Side-chain swaps in a minibinder against a carboxymuconolactone decarboxylase-like protein

An asparagine sits on a helix of the target, with charged side chains to one side of it and a low patch of valine and alanines to the other. The target is a carboxymuconolactone decarboxylase-like domain-containing protein from Gammaproteobacteria, and the binder is a helical minibinder of 75 residues. All structures and binding effects here are computed rather than measured, so they may be mistaken.

Target sequence: MNDDEKTRDYNKAVAAFAKRYLPYKQPLLKTIENFSPELADVVIRHGLYEIWEEMTPLLSYRDKEIATLAALITDNTVMKEITAHTENCLIQGMSKKEVLEILTVLTLYIGVPKIINVMDAVKQAFENYDQHIKNKG

Starting binder: GARRRLIGSLFAQLRAIIAEAKSRPLTSAEKRRLANQARQIFLDLMKNLDKVNAPDAEFDEAERLFTEANDEIRK

The predicted pose of the binder on its target:
């Protein structure tokens, strides 16, 4: 892919990202772009556009967020990403009770101590989402 | 207020990019420059629309203009 095609695809990726998450997630997008255009290409264009839009058309955004959240909770080391993807589940219309059911199911596969370890990250997502809704009025 | 004037200016800037892209063939360097400018304007526009709790229609228009700009720059 030449530089012109990458630039075009990146803006398509930003438009898709905006439809999905903005304005909620705009600080993350600007932060990644400013830190490393190469990382932004991997995360935003390839990950959140090519994989999330073009390569996986059968799954809903909600389905993909659930799969992602389960993988991140199982890894159990990436608390900022666990918080972020819990927020994404809520943005996609999932209730807090449904999120807690994901945690309950995962207890069977990763155990209570790992679920306790992520509790604060999940609670932080609930607080962030509530604050966002309040600010919209 | 000042934020509403800024929002109007950002919409006008995005429309100006569309007009420039339509007016003449672009070099590869010009395409990259306009694409980068359109993206920064769009992100600033979305941020400011959120800060004023803008109606969905304004968010939809911002997205429509950004898509149009990208399509015209590609030609």
């Amino acid at each position: 892919m030449n530089d012109d095609e990458k630039t075009r695809d990146y803006n398509k990726a930003v438009a898709a990202f905006a439809k999905r998450y903005l304005p909620y997630k705009q600080p993350l997008l600007k932060t990644i772009e400013n830190f490393s255009p190469e990382l932004a290409d991997v995360v935003i264009r390839h990950g959140l556009y090519e994989i999330w839009e073009e390569m996986t058309p059968l799954l809903s955004y909600r389905d993909k967020e659930i799969a992602t959240l389960a993988a991140l909770i199982t890894d159990n080391t990436v608390m900022k990403e666990i918080t972020a993807h819990t927020e994404n589940c809520l943005i996609q219309g999932m209730s807090k009770k449904e999120v807690l059911e994901i945690l309950t199911v995962l207890t069977l596969y990763i155990g209570v101590p790992k679920i306790i370890n992520v509790m604060d990250a999940v609670k932080q997502a609930f607080e962030n989402y509530d604050q966002h809704i309040k600010n919209k009025g | 207020g000042a934020r509403r004037r800024l929002i109007g200016s950002l919409f006008a800037q995005l429309r100006a990019i569309i007009a420039e892209a339509k007016s003449r063939p672009l070099t590869s360097a010009e395409k990259r420059r306009l694409a980068n400018q359109a993206r920064q304007i769009f992100l600033d526009l979305m941020k400011n629309l959120d800060k004023v709790n803008a109606p969905d229609a304004e968010f939809d228009e911002a997205e429509r203009l950004f898509t149009e700009a990208n399509d015209e720059i590609r030609k």

That asparagine is target N11. In the starting model it hydrogen bonds with binder R39 and the backbone of A35, both on helix 2, and with N70 on helix 3. Every swap is made in the binder, and each design is compared with its parent, the best design so far.

The predicted interface after D44L+F66N is much less stable. In the parent, D44 on helix 2 only grazes target K30, while F66 on helix 3 lies against target N11 and A15. The variant has no reliable pose, so its contacts are unknown. Trading a broad ring for a small amide may uncover a nonpolar patch, but the effects of the two swaps cannot be separated. Neither is kept.

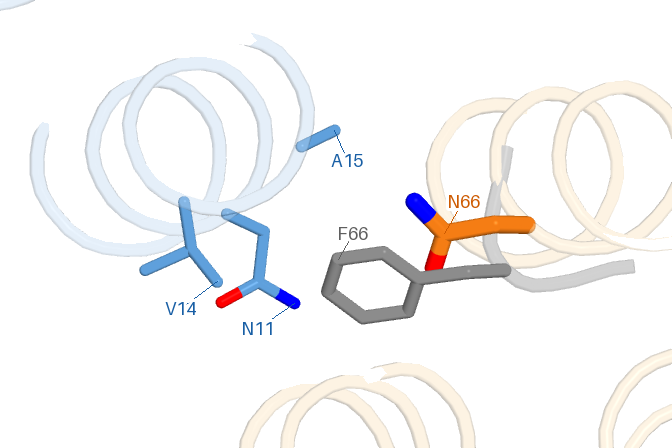
F66N, with the old side chain in gray, the new one in orange, and target N11, V14 and A15 in blue. Only one of the repeated predictions is pictured each time, with dashes for its possible hydrogen bonds; a bond that most other predictions lack is treated as absent in the text.

Consider R39Q, which is predicted to worsen binding. R39 reaches from helix 2 across target Y10, N11 and V14, hydrogen bonds to N11 and forms a salt bridge with target E33. Glutamine is shorter and neutral, so it probably cannot serve both N11 and E33, although the variant's placement is too uncertain to confirm this. The parent stays.

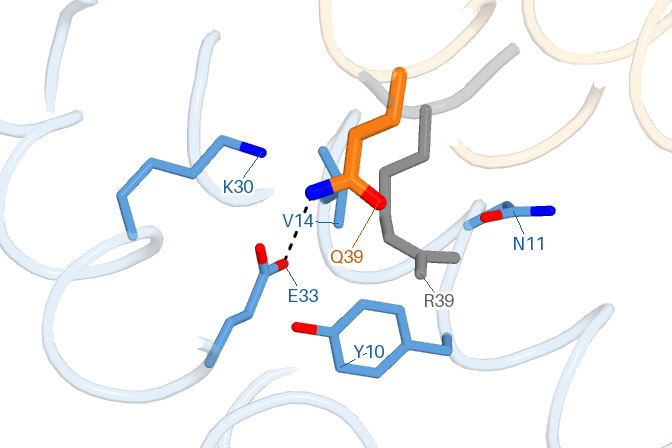
R39Q beside target Y10, N11, V14, K30 and E33.

Introduced into the parent, R39E produces a loss in predicted binding. An acid now replaces the base that pairs with target E33, and no dependable pose emerges. Repulsion is possible, but neutral glutamine also loses, so the simpler inference is that both lack arginine's reach and positive charge. R39 is retained.

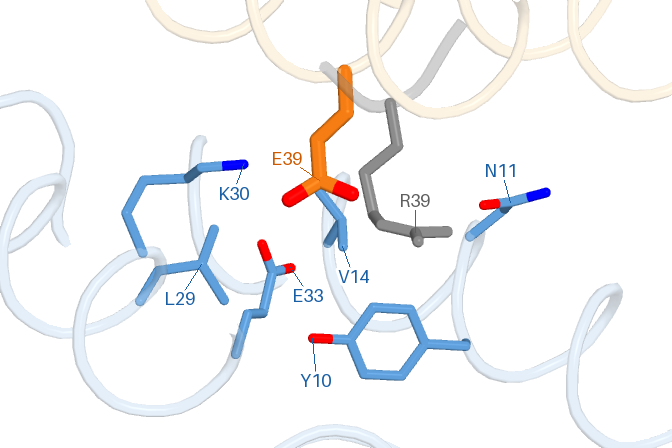
R39E with target Y10, N11, V14, L29, K30 and E33.

Predicted affinity for the M46K+N53D variant goes down sharply. M46 on helix 2 lightly brushes target A18, P23 and Q26, and N53 in the following loop just reaches target K136. Such faint contacts do not explain so large a loss, and the variant cannot be placed with confidence. Lysine may be costly to bury at position 46, but nothing isolates that effect. Both swaps are dropped.

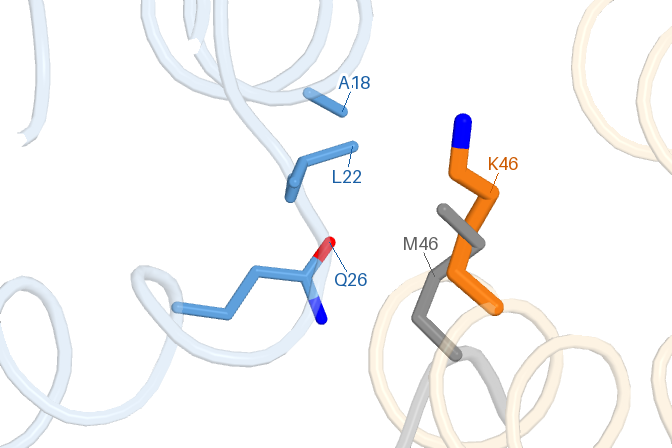
M46K near target A18, L22 and Q26.

After L43K+F66L, the modelled interface is far less stable. L43 on helix 2 rests against target V14, Q26 and L29, with a backbone hydrogen bond to Q26, and F66 covers target N11 and A15. The variant finds no convincing pose. Lysine brings charge toward a partly nonpolar surface, while leucine offers less area than a ring, and either could contribute. The parent is unchanged.

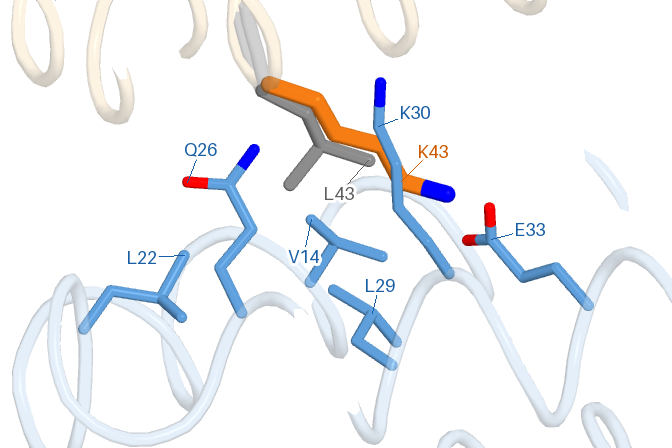
L43K, with the variant laid onto the parent's pose, among target V14, L22, Q26, L29, K30 and E33.

Take F42V, which is expected to weaken binding greatly. F42 on helix 2 sits over target V14 and A18, and this lone swap leaves the binder without a trustworthy pose. Valine is still hydrophobic, so that property alone is not enough. The small target side chains probably need a large partner to fill the space above them, and valine's branching also suits a helix poorly. F42 stays.

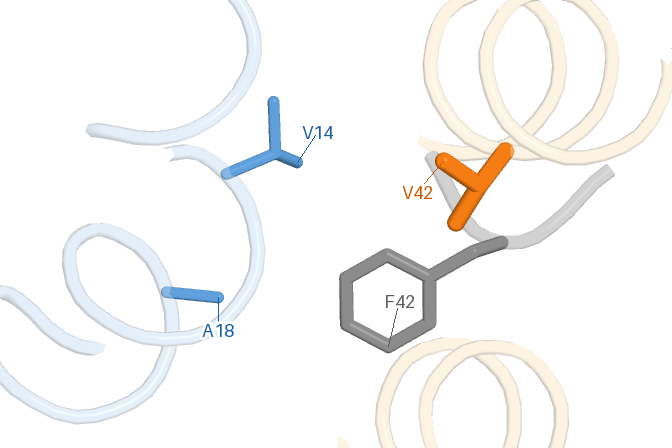
F42V opposite target V14 and A18.

In the parent, S28A produces no net change in computed binding. S28 on helix 2 hydrogen bonds to target D4, whereas alanine only skims it. An exposed hydrogen bond at the rim competes with water, which may be why its loss costs so little. The swap is not carried forward.

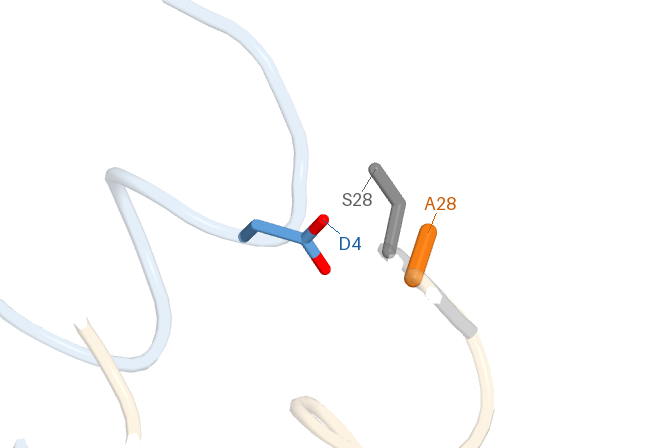
S28A next to target D4.

Predicted affinity for F59I+E63I goes up. On helix 3 of the parent, F59 has no consistent target contact and E63 scarcely meets target K19. Now I59 packs against target P23, and I63 against target A18 and K19. Isoleucine plausibly suits the proline ring, the alanine methyl and the hydrocarbon stem of lysine. Elsewhere, binder R39 gains packing and Q40 a hydrogen bond with target E33, and binder D56 forms a salt bridge with target K136. The credit belongs to the pair, and this design becomes the parent.

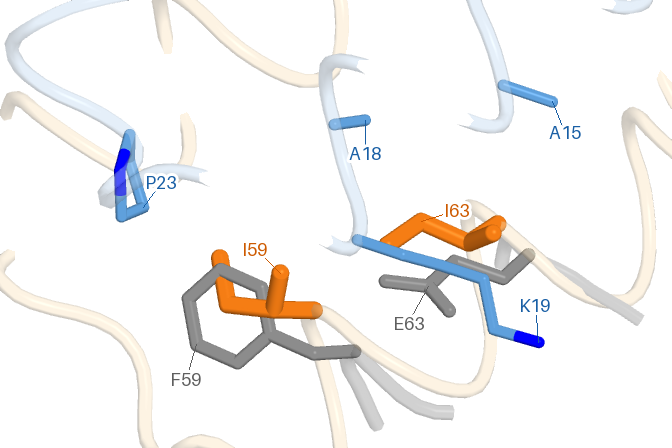
F59I+E63I facing target A15, A18, K19 and P23.

The interface after F42W+N70T is predicted to be much less stable. F42 covers target V14 and A18, and N70 both packs and hydrogen bonds with target N11. The new contacts cannot be read because the pose is uncertain. Together with F42V, this could mean that position 42 has a narrow size preference, but N70T may account for some or all of the loss. Neither swap is kept.

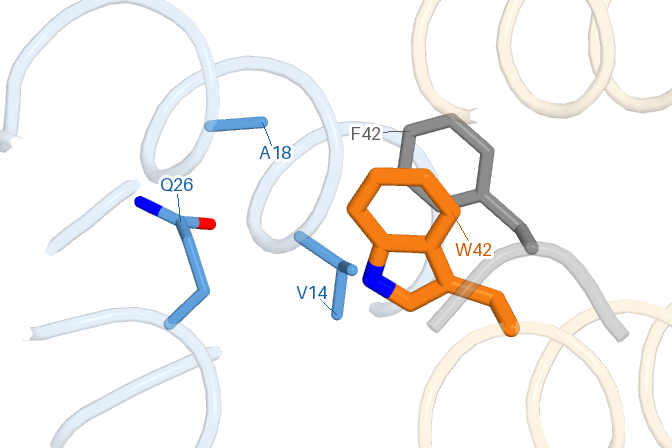
F42W with target V14, A18 and Q26.

Consider R74F, which greatly improves predicted binding. R74, near the end of helix 3, leans on target R8 and holds its positive charge close to both R8 and K12. Phenylalanine instead lies against target D4, T7 and R8. Binder N70 also gains a hydrogen bond to the backbone of target R8, while binder R39 loses its packing with target E33. The likely benefit is that one swap both relieves repulsion and adds a flat packing surface. This is the new parent.

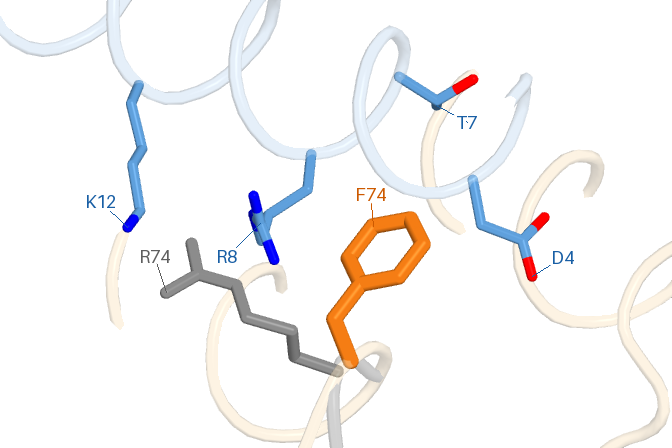
R74F among target D4, T7, R8 and K12.

Added to the parent, R32G+F66N produces a loss in modelled binding. R32 on helix 2 contacts target D3 and forms a salt bridge with D4, and glycine keeps neither interaction. F66 spans target N11, V14 and A15, whereas asparagine only grazes A15. Binder R39 and L43 gain packing with target N11 and V14, respectively, apparently without making up the difference. Lost contacts at either position, or glycine's flexibility, could be responsible. The parent stands.

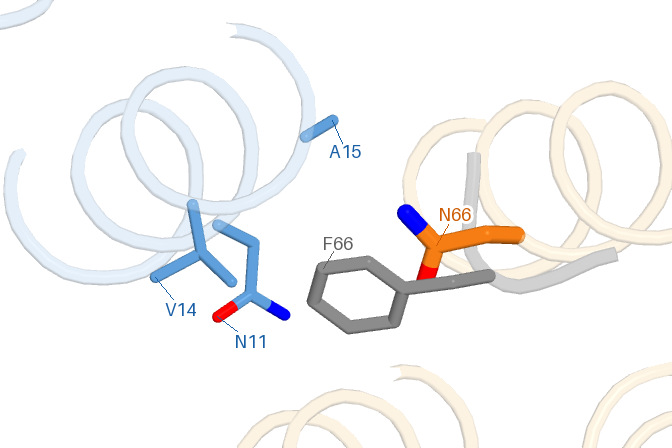
F66N over target N11, V14 and A15.

Predicted affinity for I59A+F74Y stays about the same. In this parent I59 only brushes target P23, and alanine makes a similarly faint contact with target L22. Tyrosine at 74 covers target D4, T7 and R8 just as phenylalanine does. Unless the swaps offset each other, position 59 needs little bulk and position 74 accepts either ring. I59 and F74 remain.

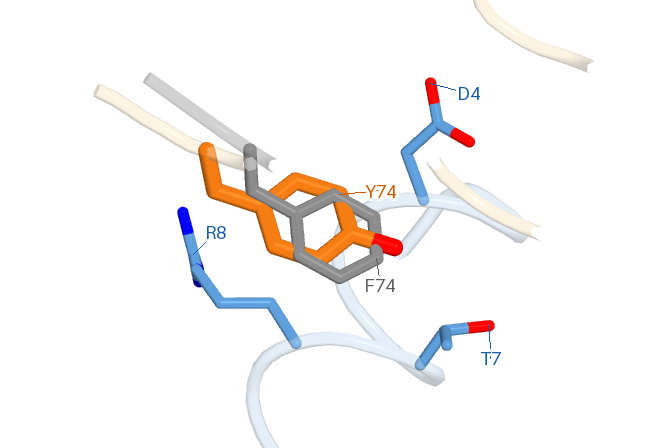
F74Y against target D4, T7 and R8.

The computed interface after F66N+N70T is far less stable. The packing of F66 across target N11, V14 and A15 dwindles to light contact with N11 and A15. Threonine at 70 still rests on target N11 but lacks the hydrogen bonds to N11 and the R8 backbone. Binder R39 and L43 again pick up packing with target N11 and V14. Weakening neighbouring turns of helix 3 together probably loosens its hold on the target, though each swap's share is unknown. Both are discarded.

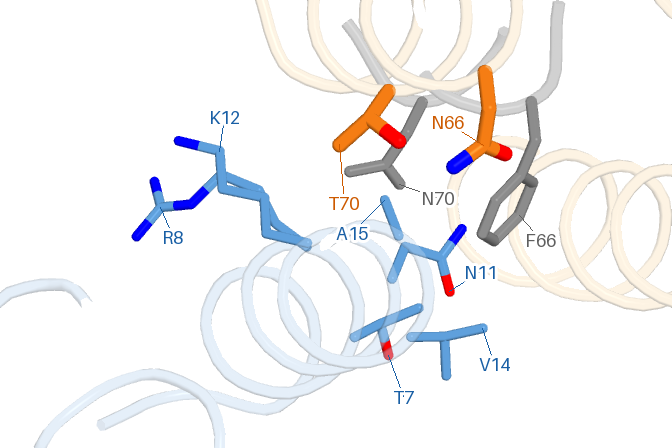
F66N+N70T with target T7, R8, N11, K12, V14 and A15.

Take N70Y, which leaves predicted binding about where it is. Tyrosine also gives up the hydrogen bonds to target N11 and the R8 backbone, but it spreads across target N11, K12 and A15, and binder D50 gains contact with target Y24. Broader packing seems able to stand in for those bonds, something the smaller threonine is unlikely to offer. The parent keeps N70.

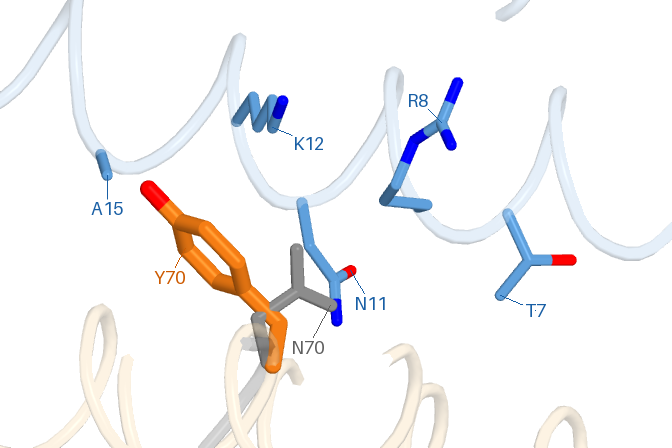
N70Y beside target T7, R8, N11, K12 and A15.

Introduced into the parent, N53G makes no appreciable difference to expected binding. The loop residue N53 lies against target K136 in this parent, and glycine makes no lasting contact. That peripheral packing appears dispensable, but removing it brings no gain, so N53 stays.

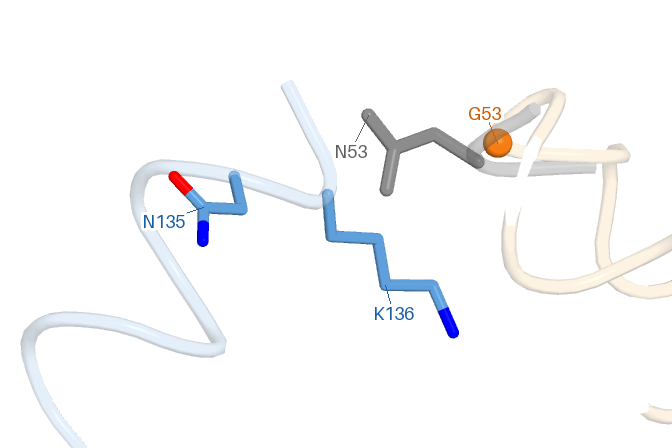
N53G near target N135 and K136.

Predicted affinity for A29V+N36R is essentially unchanged. Both positions are on helix 2. Neither alanine nor valine at 29 engages the target, and the slight contact of N36 with target T7 disappears with arginine. The new side chains seem to find no partner, and they are not carried forward.

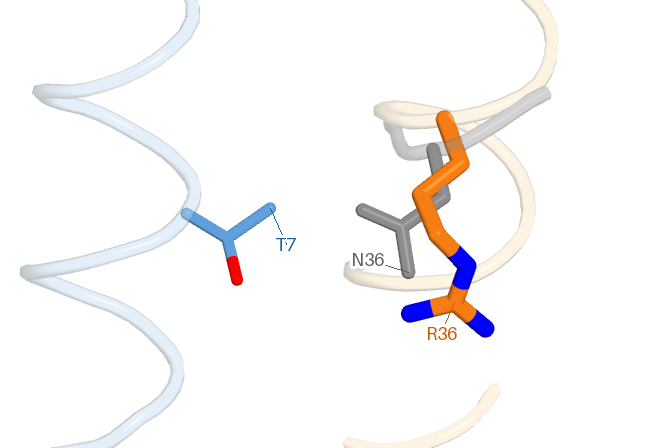
N36R and target T7.

The modelled interface after R32N+D56Q is more stable. Position 32 trades its packing with target D3 and its salt bridge with D4 for hydrogen bonds to D4 and T7. A short amide can both donate and accept, which may suit that acid and hydroxyl. On helix 3, D56 has no stable contact in this parent, and glutamine just reaches target K136. Binder D50 also gains packing with target Y24. Neither swap is tested alone, and both pass into the new parent.

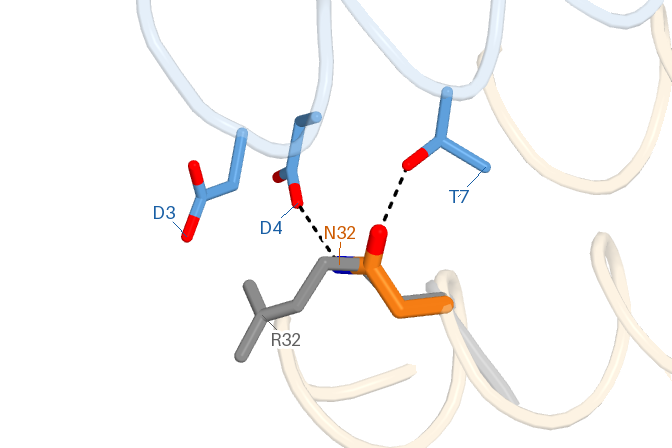
R32N with target D3, D4 and T7.

Consider N32R+L43R, which is predicted to leave binding much the same. Arginine at 32 regains the target D3 contact and D4 salt bridge in place of the amide's hydrogen bonds. L43 in this parent only skims target V14, Q26, L29, K30 and E33. Arginine there forms a salt bridge with E33 and packs against K30, close to its like charge. Meanwhile binder R39 and Q40 lose their bonds to target E33, and binder D44 loses a salt bridge with target K30. The new arginine seems to displace existing interactions as it adds its own. The parent is retained.

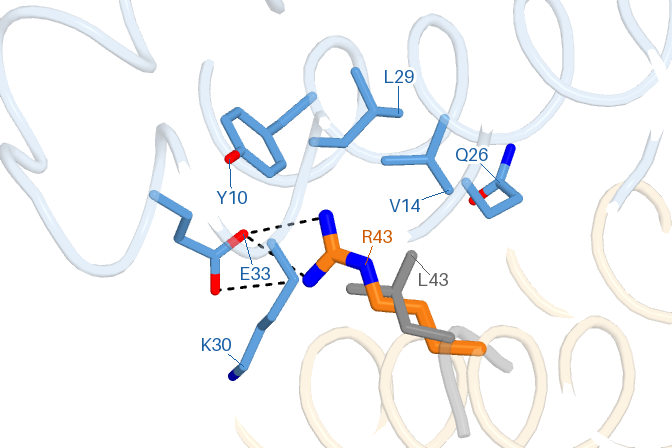
L43R among target Y10, V14, Q26, L29, K30 and E33.

The best design overall carries R32N+D56Q+F59I+E63I+R74F. Its predicted binding is far better than that of the start, and its interface is modelled with confidence.

Final binder: GARRRLIGSLFAQLRAIIAEAKSRPLTSAEKNRLANQARQIFLDLMKNLDKVNAPQAEIDEAIRLFTEANDEIFK

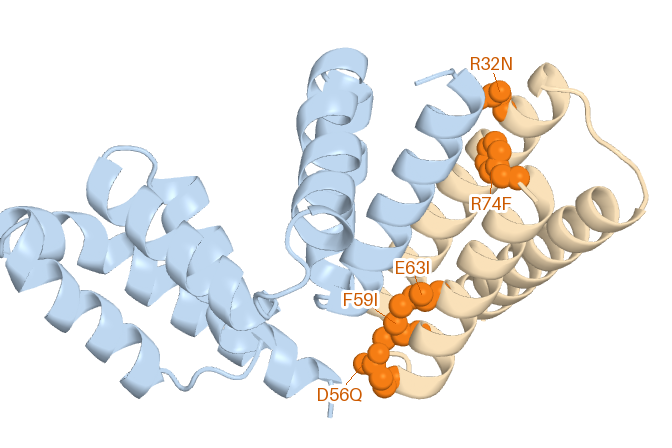
The whole final complex, with the target in pale blue, the binder in pale orange and the side chains that differ from the start as orange spheres.

For this target, the predictions favor large nonpolar side chains over the low patch at V14, A15 and A18, with polar partners for N11 and E33. On binder helix 2, single swaps support phenylalanine at 42 and arginine at 39, which links target N11 to E33. On helix 3, phenylalanine at 66 looks important because every design that replaces it is predicted to lose, though always alongside another swap. The isoleucines at 59 and 63 help as a pair, with 63 making the steadier contact. Position 70 accepts either a hydrogen-bonding asparagine or a broadly packing tyrosine. Position 74 favors an uncharged aromatic ring near target R8 and K12, and asparagine at 32 is favored in combination with glutamine at 56. Binder positions 28, 29, 36 and 53 tolerate at least some change.

The predictions argue against arginine at binder position 74, a small side chain at 42, and a shorter neutral or acidic one at 39. On the weaker evidence of paired swaps, they also discourage lysine at 43 or 46, tryptophan at 42, threonine at 70 and giving up the ring at 66.